The target is a GAF domain-containing protein from Paenibacillus: MVMNGQEESGVEMRNRLQGLMHKTESDVVAVGRLDASTRKLHWVELCGHRNERTSAIRQKATQGLSGMALRAGRPMVTKEALGDAERFNLGEAVMLTESLSVAAAIPLKQGSQYNWIILLGRRSGVAYTPELLRIGQQWGEELAKELVM

The starting design is a 71-residue minibinder: MKNFEDLTKEELMKLFKKIISGRPEDIEKYLKEIEEAAKNPKNKKFLKNLFEKWKDQLDPEVAKRLKEILK

Here is the predicted structure of the unmutated complex.
């Protein structure tokens, strides 16, 4: 039983996210789960966020970079730095509340479905390289082996 | 005395962003600022478009009040 309702599992996930944040040179990292009943992403754990409200965000699964990644079944990345106008248009709520300039959304396959998202973000505007995306994807594949349905 | 009727589009977006990401105890202040900005019809139209795009991500009570302000 990994990463479900035990307090010790929550501490372990937070530590793993800190590692991911450093490896991908991200200011914010988050793991989200699609809640099938509400059709919204719930952020299970976050690291690096500044705003208390970020963890309470419930984003429609069809919205934003995360929605694009879930639909495509592959990583989606912002190619240039975004200001608030672009953040509002994109609709990725964590980018707005944390003032992220660039982001990558990496969907995780558990079984045959993409129900999880890793979101990486930076305030600096330096785009994610393919190498950092591969690191995030490999990290997510290891996490997916431990997820419980 | 800030003139909220004279805000740029960028300033209007920052104002609306406070509704989404600002502190809960400051919500009444933010709603008042939105109401003052909406006295200008151009600002009201712009804010209404932001509201329609983001309304499902707002606290239901806040969304109800913004709908009334921006109707």
């Amino acid at each position: 039983m990994v990463m479900n309702g035990q307090e010790e599992s929550g501490v372990e996930m937070r530590n793993r996210l800190q590692g991911l944040m450093h490896k991908t040179e991200s200011d914010v990292v988050a793991v989200g789960r699609l809640d099938a009943s509400t059709r919204k992403l719930h952020w299970v754990e976050l690291c690096g966020h500044r705003n208390e409200r970020t963890s309470a965000i419930r984003q429609k699964a069809t919205q934003g970079l995360s929605g694009m990644a879930l639909r495509a079944g592959r990583p989606m990345v912002t190619k240039e730095a975004l200001g608030d106008a672009e953040r509002f248009n994109l609709g990725e709520a964590v980018m707005l509340t944390e003032s992220l300039s660039v982001a990558a959304a990496i969907p995780l396959k558990q079984g045959s479905q993409y129900n999880w998202i890793i979101l990486l973000g930076r305030r600096s505007g330096v785009a994610y390289t393919p190498e950092l995306l591969r690191i995030g994807q490999q990290w997510g594949e290891e996490l997916a082996k431990e997820l419980v349905m | 005395m800030k003139n909220f009727e004279d805000l740029t589009k960028e300033e209007l977006m920052k104002l609306f962003k406070k509704i989404i990401s600002g502190r809960p105890e400051d919500i009444e202040k933010y709603l008042k600022e939105i109401e003052e900005a909406a006295k200008n019809p151009k600002n009201k139209k712009f804010l209404k478009n932001l509201f329609e795009k983001w309304k499902d991500q707002l606290d239901p009570e806040v969304a109800k009040r913004l709908k009334e302000i921006l109707k």

The site includes a helical stretch of the target carrying D84, A85, F88, A93, L96 and T97, loop residues around R53 and K60, and the strand residue K40. The binder faces it with helices 1 and 3 and the loop after helix 1. All structures and outcomes here are computed, not measured. Each round changes the reference, meaning the best design so far.

## Round 1: K53M and Q57T

In helix 3, binder K53 grazes target Q63, F88 and N89, while binder Q57 hydrogen-bonds to Q63. How do K53M and Q57T together alter the interaction?

Result: The predicted interaction is enhanced, and both changes enter the reference. M53 brushes the same residues as the lysine, and T57 lies lightly against target I57, R58, Q59 and A93. These faint contacts explain little, and this round cannot divide the credit.

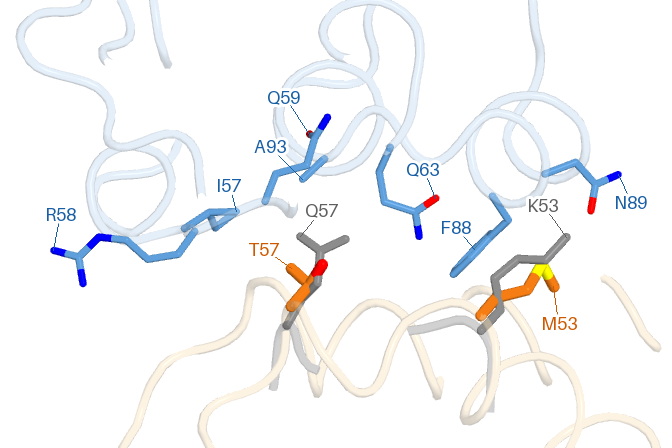
K53M and Q57T near target Q59, Q63 and F88, with old side chains gray, new ones orange and target residues blue. Throughout, dashed lines are the polar contacts of just the one model drawn; the description keeps to bonds found in a majority of the models.

## Round 2: G22W

Binder G22, in the loop, just reaches target R53. Does the G22W variant hold onto the target as well as before?

Result: No, it is predicted to hold on less well. W22 makes a backbone hydrogen bond to R53, but binder K17, S21 and W54 lose hydrogen bonds. The bulky ring may shift the binder's seating.

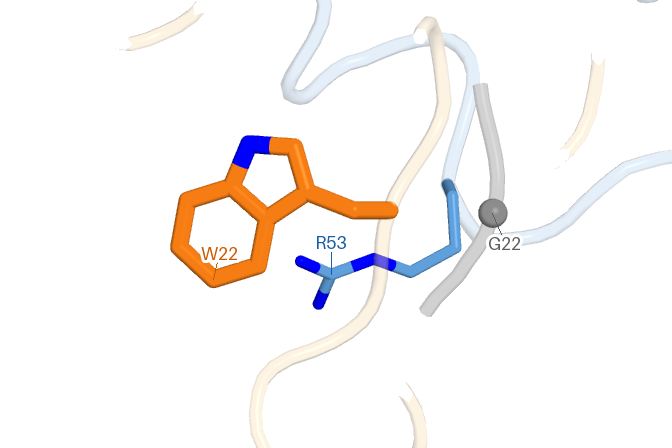
G22W beside target R53, with the old binder laid onto the new pose.

## Round 3: K17R

Binder K17, in helix 1, forms a salt bridge with target D84, packs against L96, and hydrogen-bonds to S99 and the L96 backbone. What does K17R do to recognition?

Result: Predicted recognition suffers. Arginine keeps those contacts but sits near the like charge of target R87, and binder W54 loses its hydrogen bond to the F88 backbone. The broader charged group may fit less comfortably.

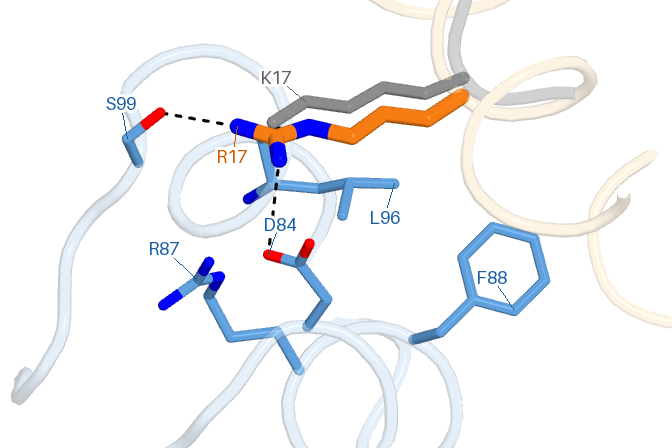
K17R among target D84, R87, L96 and S99.

## Round 4: M13K

Binder M13, in helix 1, rests on target A85 and F88. Is M13K a help, a hindrance or neither?

Result: A major hindrance to predicted binding, leaving no reliable pose. Putting a charge against this nonpolar patch is probably costly.

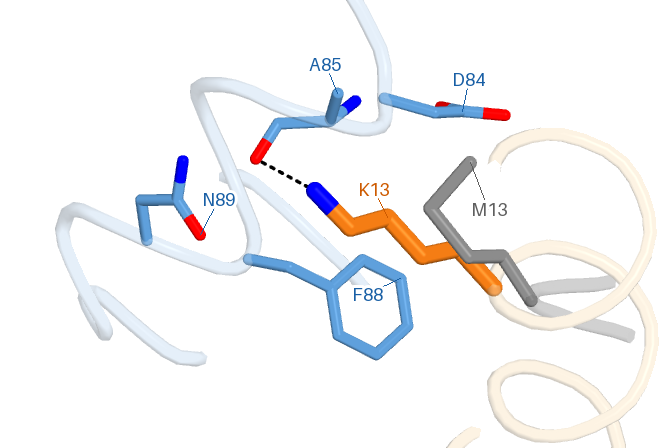
M13K near target D84, A85 and F88.

## Round 5: T57Q

Binder T57 lightly contacts target I57, R58, Q59 and A93. Does T57Q, which restores the starting residue, improve complementarity?

Result: No, predicted binding worsens sharply, and the binder cannot be placed with confidence. Threonine therefore matters, at least alongside binder M53, perhaps because it is compact. Whether M53 itself helps remains open.

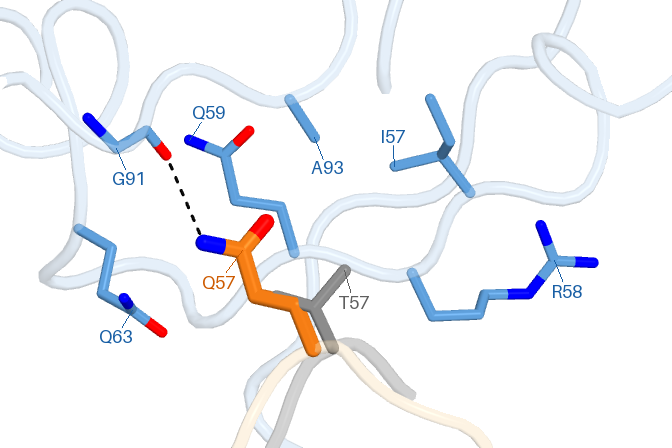
T57Q near target I57, R58, Q59 and Q63.

## Round 6: W54M

Binder W54, in helix 3, packs against target F88, G91, A93 and L96 and hydrogen-bonds to the F88 backbone. Does W54M make the binder stickier?

Result: No, it is predicted to be far less sticky, with no dependable pose. A thin, flexible methionine probably cannot cover the surface that the broad indole ring does.

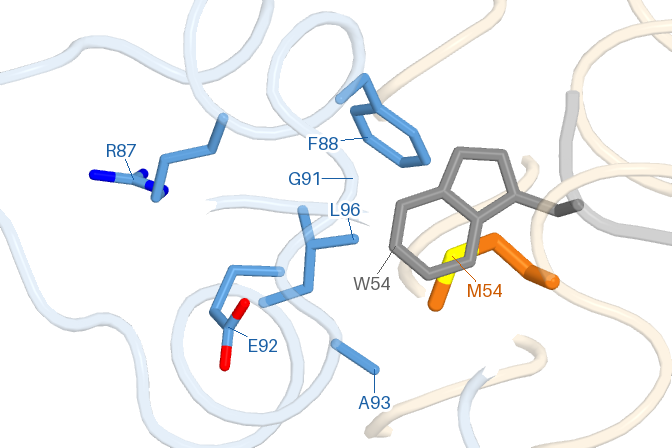
W54M beside target F88, G91, A93 and L96.

## Round 7: W54Y

How does W54Y, replacing the same tryptophan against target F88, G91, A93 and L96, alter the interaction?

Result: The modelled interaction is diminished. Tyrosine keeps the packing partners and the backbone hydrogen bond. Elsewhere, binder D56 gains a salt bridge with target K40, while binder K17 loses its own with D84. The smaller ring may seat the helices differently.

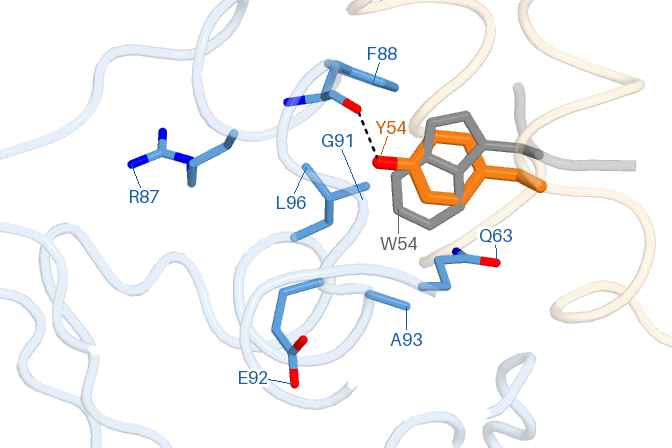
W54Y beside target F88, G91, A93 and L96.

## Round 8: P24W

Binder P24, in the loop, leans on target R53. Does the P24W variant hold on as well as before?

Result: Yes, and it is predicted to hold even better, so W24 joins the reference. It still packs against R53 and adds a backbone hydrogen bond to target E52, while binder I20 gains one to R53. An aromatic face suits arginine, and replacing proline may also free the loop to form these bonds.

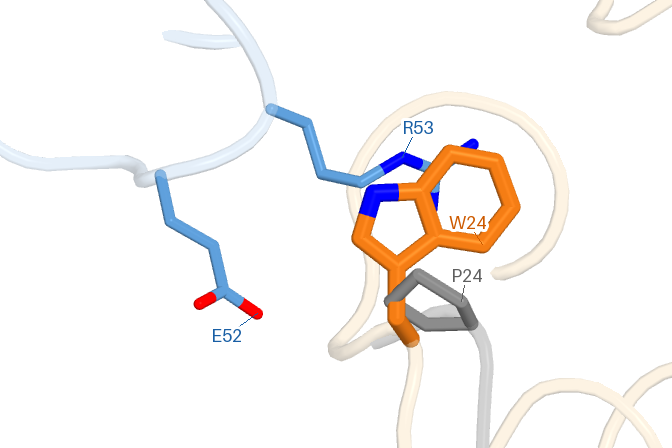
P24W beside target E52 and R53.

## Round 9: I20Y

Binder I20, in helix 1, packs against target F88 and L96 and makes a backbone hydrogen bond to R53. What does I20Y do to recognition?

Result: Recognition suffers in the prediction. Y20 packs against L96 and T97, leaving F88, and its backbone hydrogen bond moves to target N51. Binder W24 loses its bond to E52. Tyrosine may be too long for isoleucine's niche.

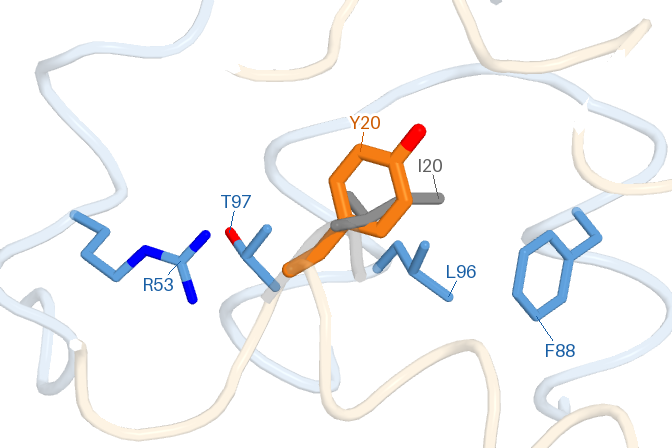
I20Y among target R53, F88, L96 and T97.

## Round 10: F16Y

Binder F16, in helix 1, lies against target F88. Is F16Y a help, a hindrance or neither?

Result: Neither, really, for predicted binding, so the reference keeps F16. Tyrosine also packs against F88, suggesting that the ring does the work and the hydroxyl is simply tolerated.

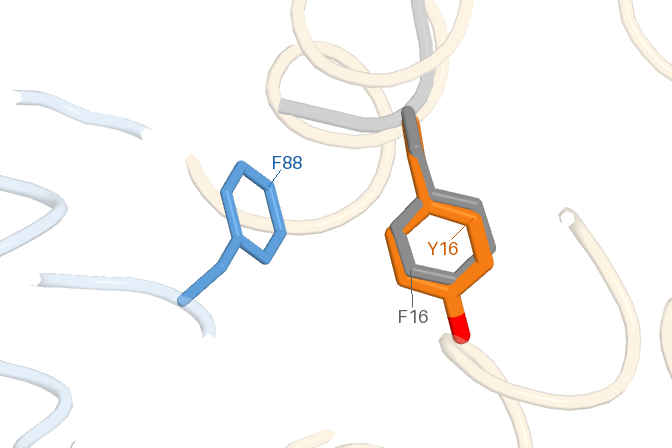
F16Y against target F88.

## Round 11: L50F

Binder L50, in helix 3, now only skims target F88. Does L50F improve complementarity?

Result: Yes, predicted binding improves, and F50 is carried forward. It packs against F88, as does binder M53, although binder K17 and I20 lose that contact. Binder T57 gains a hydrogen bond to the target K60 backbone. The larger ring plausibly closes a gap beside F88.

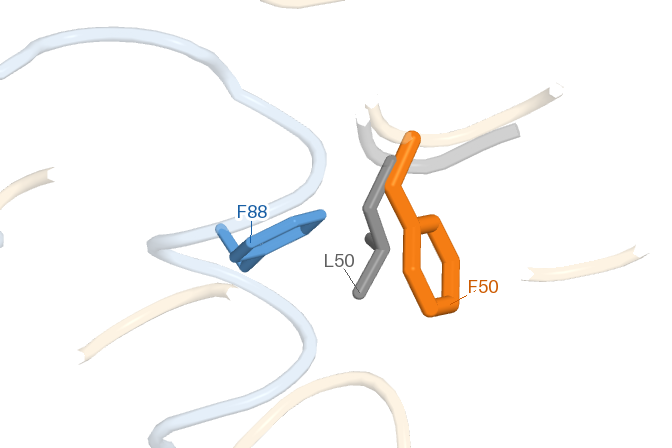
L50F against target F88.

## Round 12: T57L

Binder T57 now packs against target Q59 and hydrogen-bonds to Q63 and the K60 backbone. Does T57L make the binder stickier?

Result: No, it is expected to be much less sticky. Leucine packs against Q59 and A93 but makes neither hydrogen bond. Since the polar glutamine also fares badly, this spot seems to need both small size and a hydroxyl.

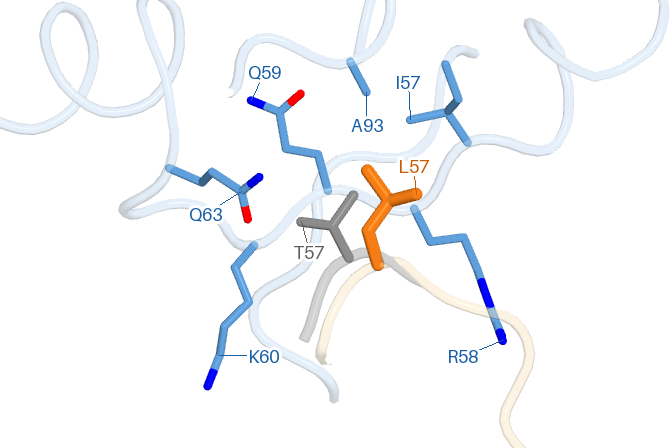
T57L among target Q59, K60, Q63 and A93.

## Round 13: D56Y

Binder D56, in helix 3, packs against target K60, forms a salt bridge with it, and makes a backbone hydrogen bond to K40. How does D56Y alter the interaction?

Result: The predicted interaction is essentially unaltered, and D56 stays. Tyrosine keeps the packing and the backbone bond. Either the salt bridge contributes little or the ring makes up for it.

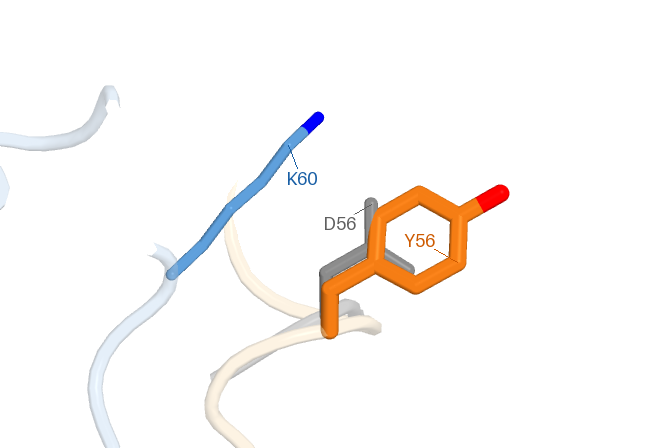
D56Y beside target K60.

## Round 14: W54F

In the current reference, binder W54 packs against target F88, G91, A93 and L96 without its earlier hydrogen bond. Does the W54F variant hold on as well?

Result: No, its predicted hold is weaker. Phenylalanine misses A93, binder K17 loses its salt bridge, and binder T57 loses contacts with target Q59 and K60. With methionine and tyrosine also falling short, tryptophan's size and shape appear to be what counts.

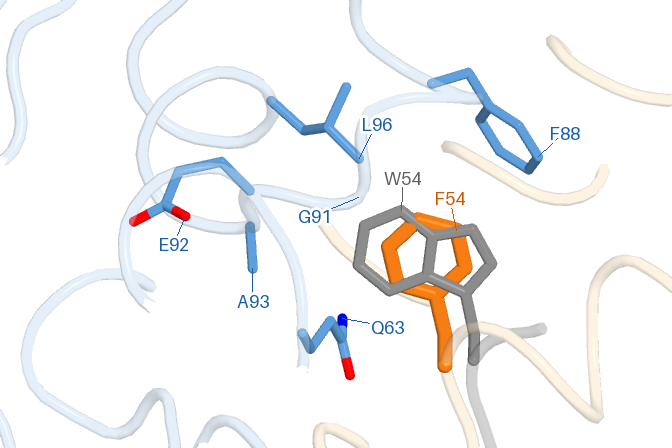
W54F beside target F88, G91, A93 and L96.

## Round 15: R23E

Binder R23, in the loop, makes only glancing contact with target E52 and R53. What does R23E do to recognition?

Result: Computed recognition suffers. E23 finds no lasting partner, binder W24 loses its bond to E52, and binder T57 loses contacts too. Repulsion from target E52 may unsettle the loop.

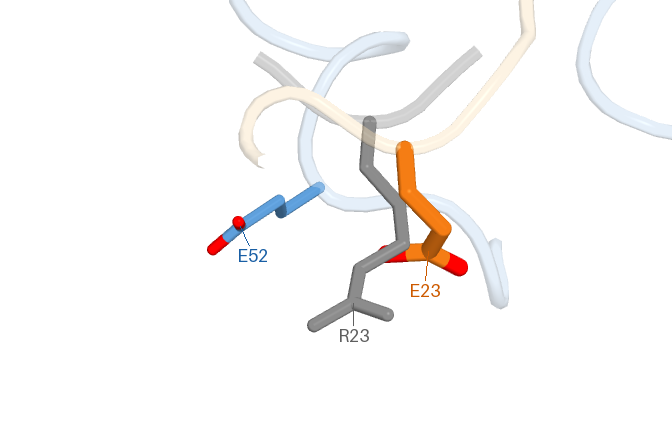
R23E near target E52.

## Round 16: S21R

Binder S21, in helix 1, touches target T97 and makes a backbone hydrogen bond to N51. Is S21R a help, a hindrance or neither?

Result: Neither, as predicted binding is about the same, and S21 is retained. Arginine keeps those contacts, adds a salt bridge with target D84, and packs against L96 while hydrogen-bonding to its backbone. The cost of ordering a long side chain may offset these gains.

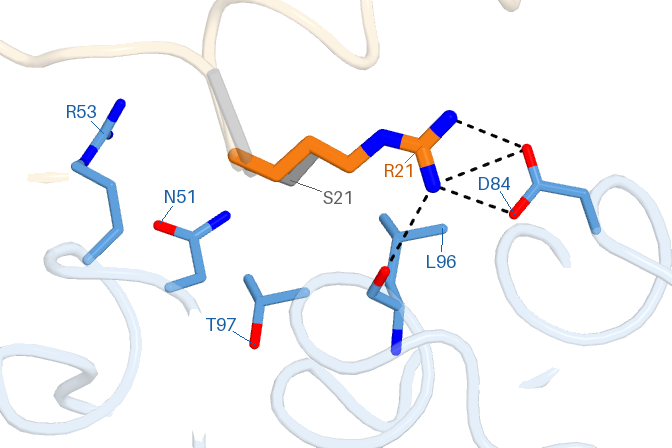
S21R among target N51, D84, L96 and T97.

## Round 17: M13Y

Binder M13 now packs against target D84, A85 and F88. Does M13Y improve complementarity?

Result: No, modelled binding worsens. Tyrosine keeps D84 and F88 but loses A85. Taken with the lysine result, this suggests a preference for a flexible, nonpolar side chain.

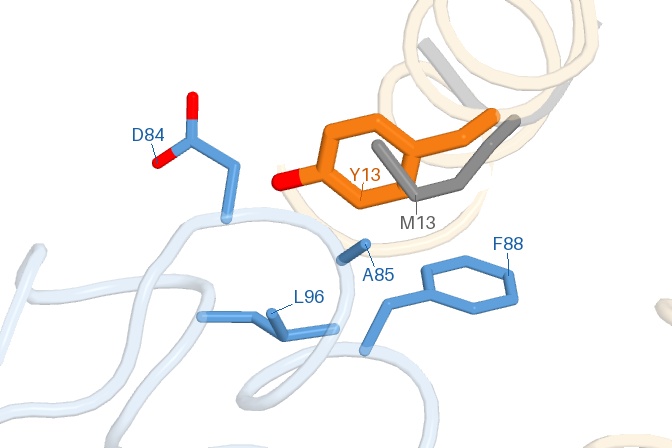
M13Y beside target D84, A85 and F88.

## What this target wants

The best design is the reference from round 11, carrying P24W, L50F, K53M and Q57T: MKNFEDLTKEELMKLFKKIISGRWEDIEKYLKEIEEAAKNPKNKKFLKNFFEMWKDTLDPEVAKRLKEILK

It has a confidently modelled interface and is predicted to bind far better than the starting design.

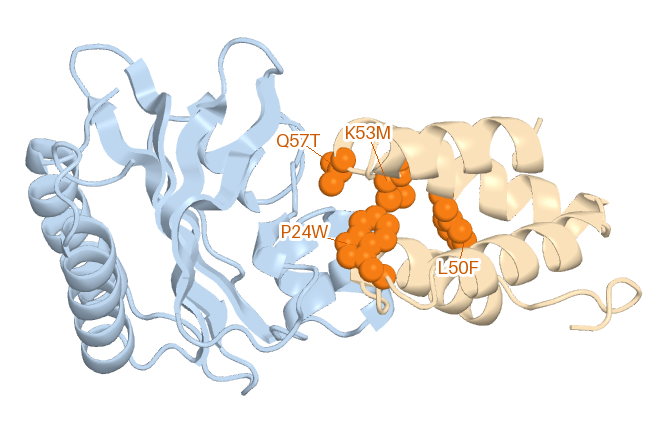
The final complex, with the target pale blue, the binder pale orange and side chains that differ from the start as orange spheres.

The predictions favor a nonpolar cluster around target F88 and L96. On the binder, that means tryptophan at 54, phenylalanine at 50, methionine at 13, isoleucine at 20 and an aromatic ring at 16. Binder M53 also contacts F88, though its own contribution is untested.

Around this core, they favor threonine at binder position 57, bonding to target K60 and Q63, and lysine at 17, paired with target D84. In the binder loop, they favor tryptophan at 24 against target R53, with glycine kept at 22 and arginine at 23. Positions 21 and 56 tolerate the larger residues tried, without predicted gain.

The changes predicted to cost most are lysine at 13, methionine at 54, and glutamine or leucine at 57. Smaller rings at 54, tyrosine at 13 or 20, arginine at 17, tryptophan at 22 and glutamate at 23 are also disfavored.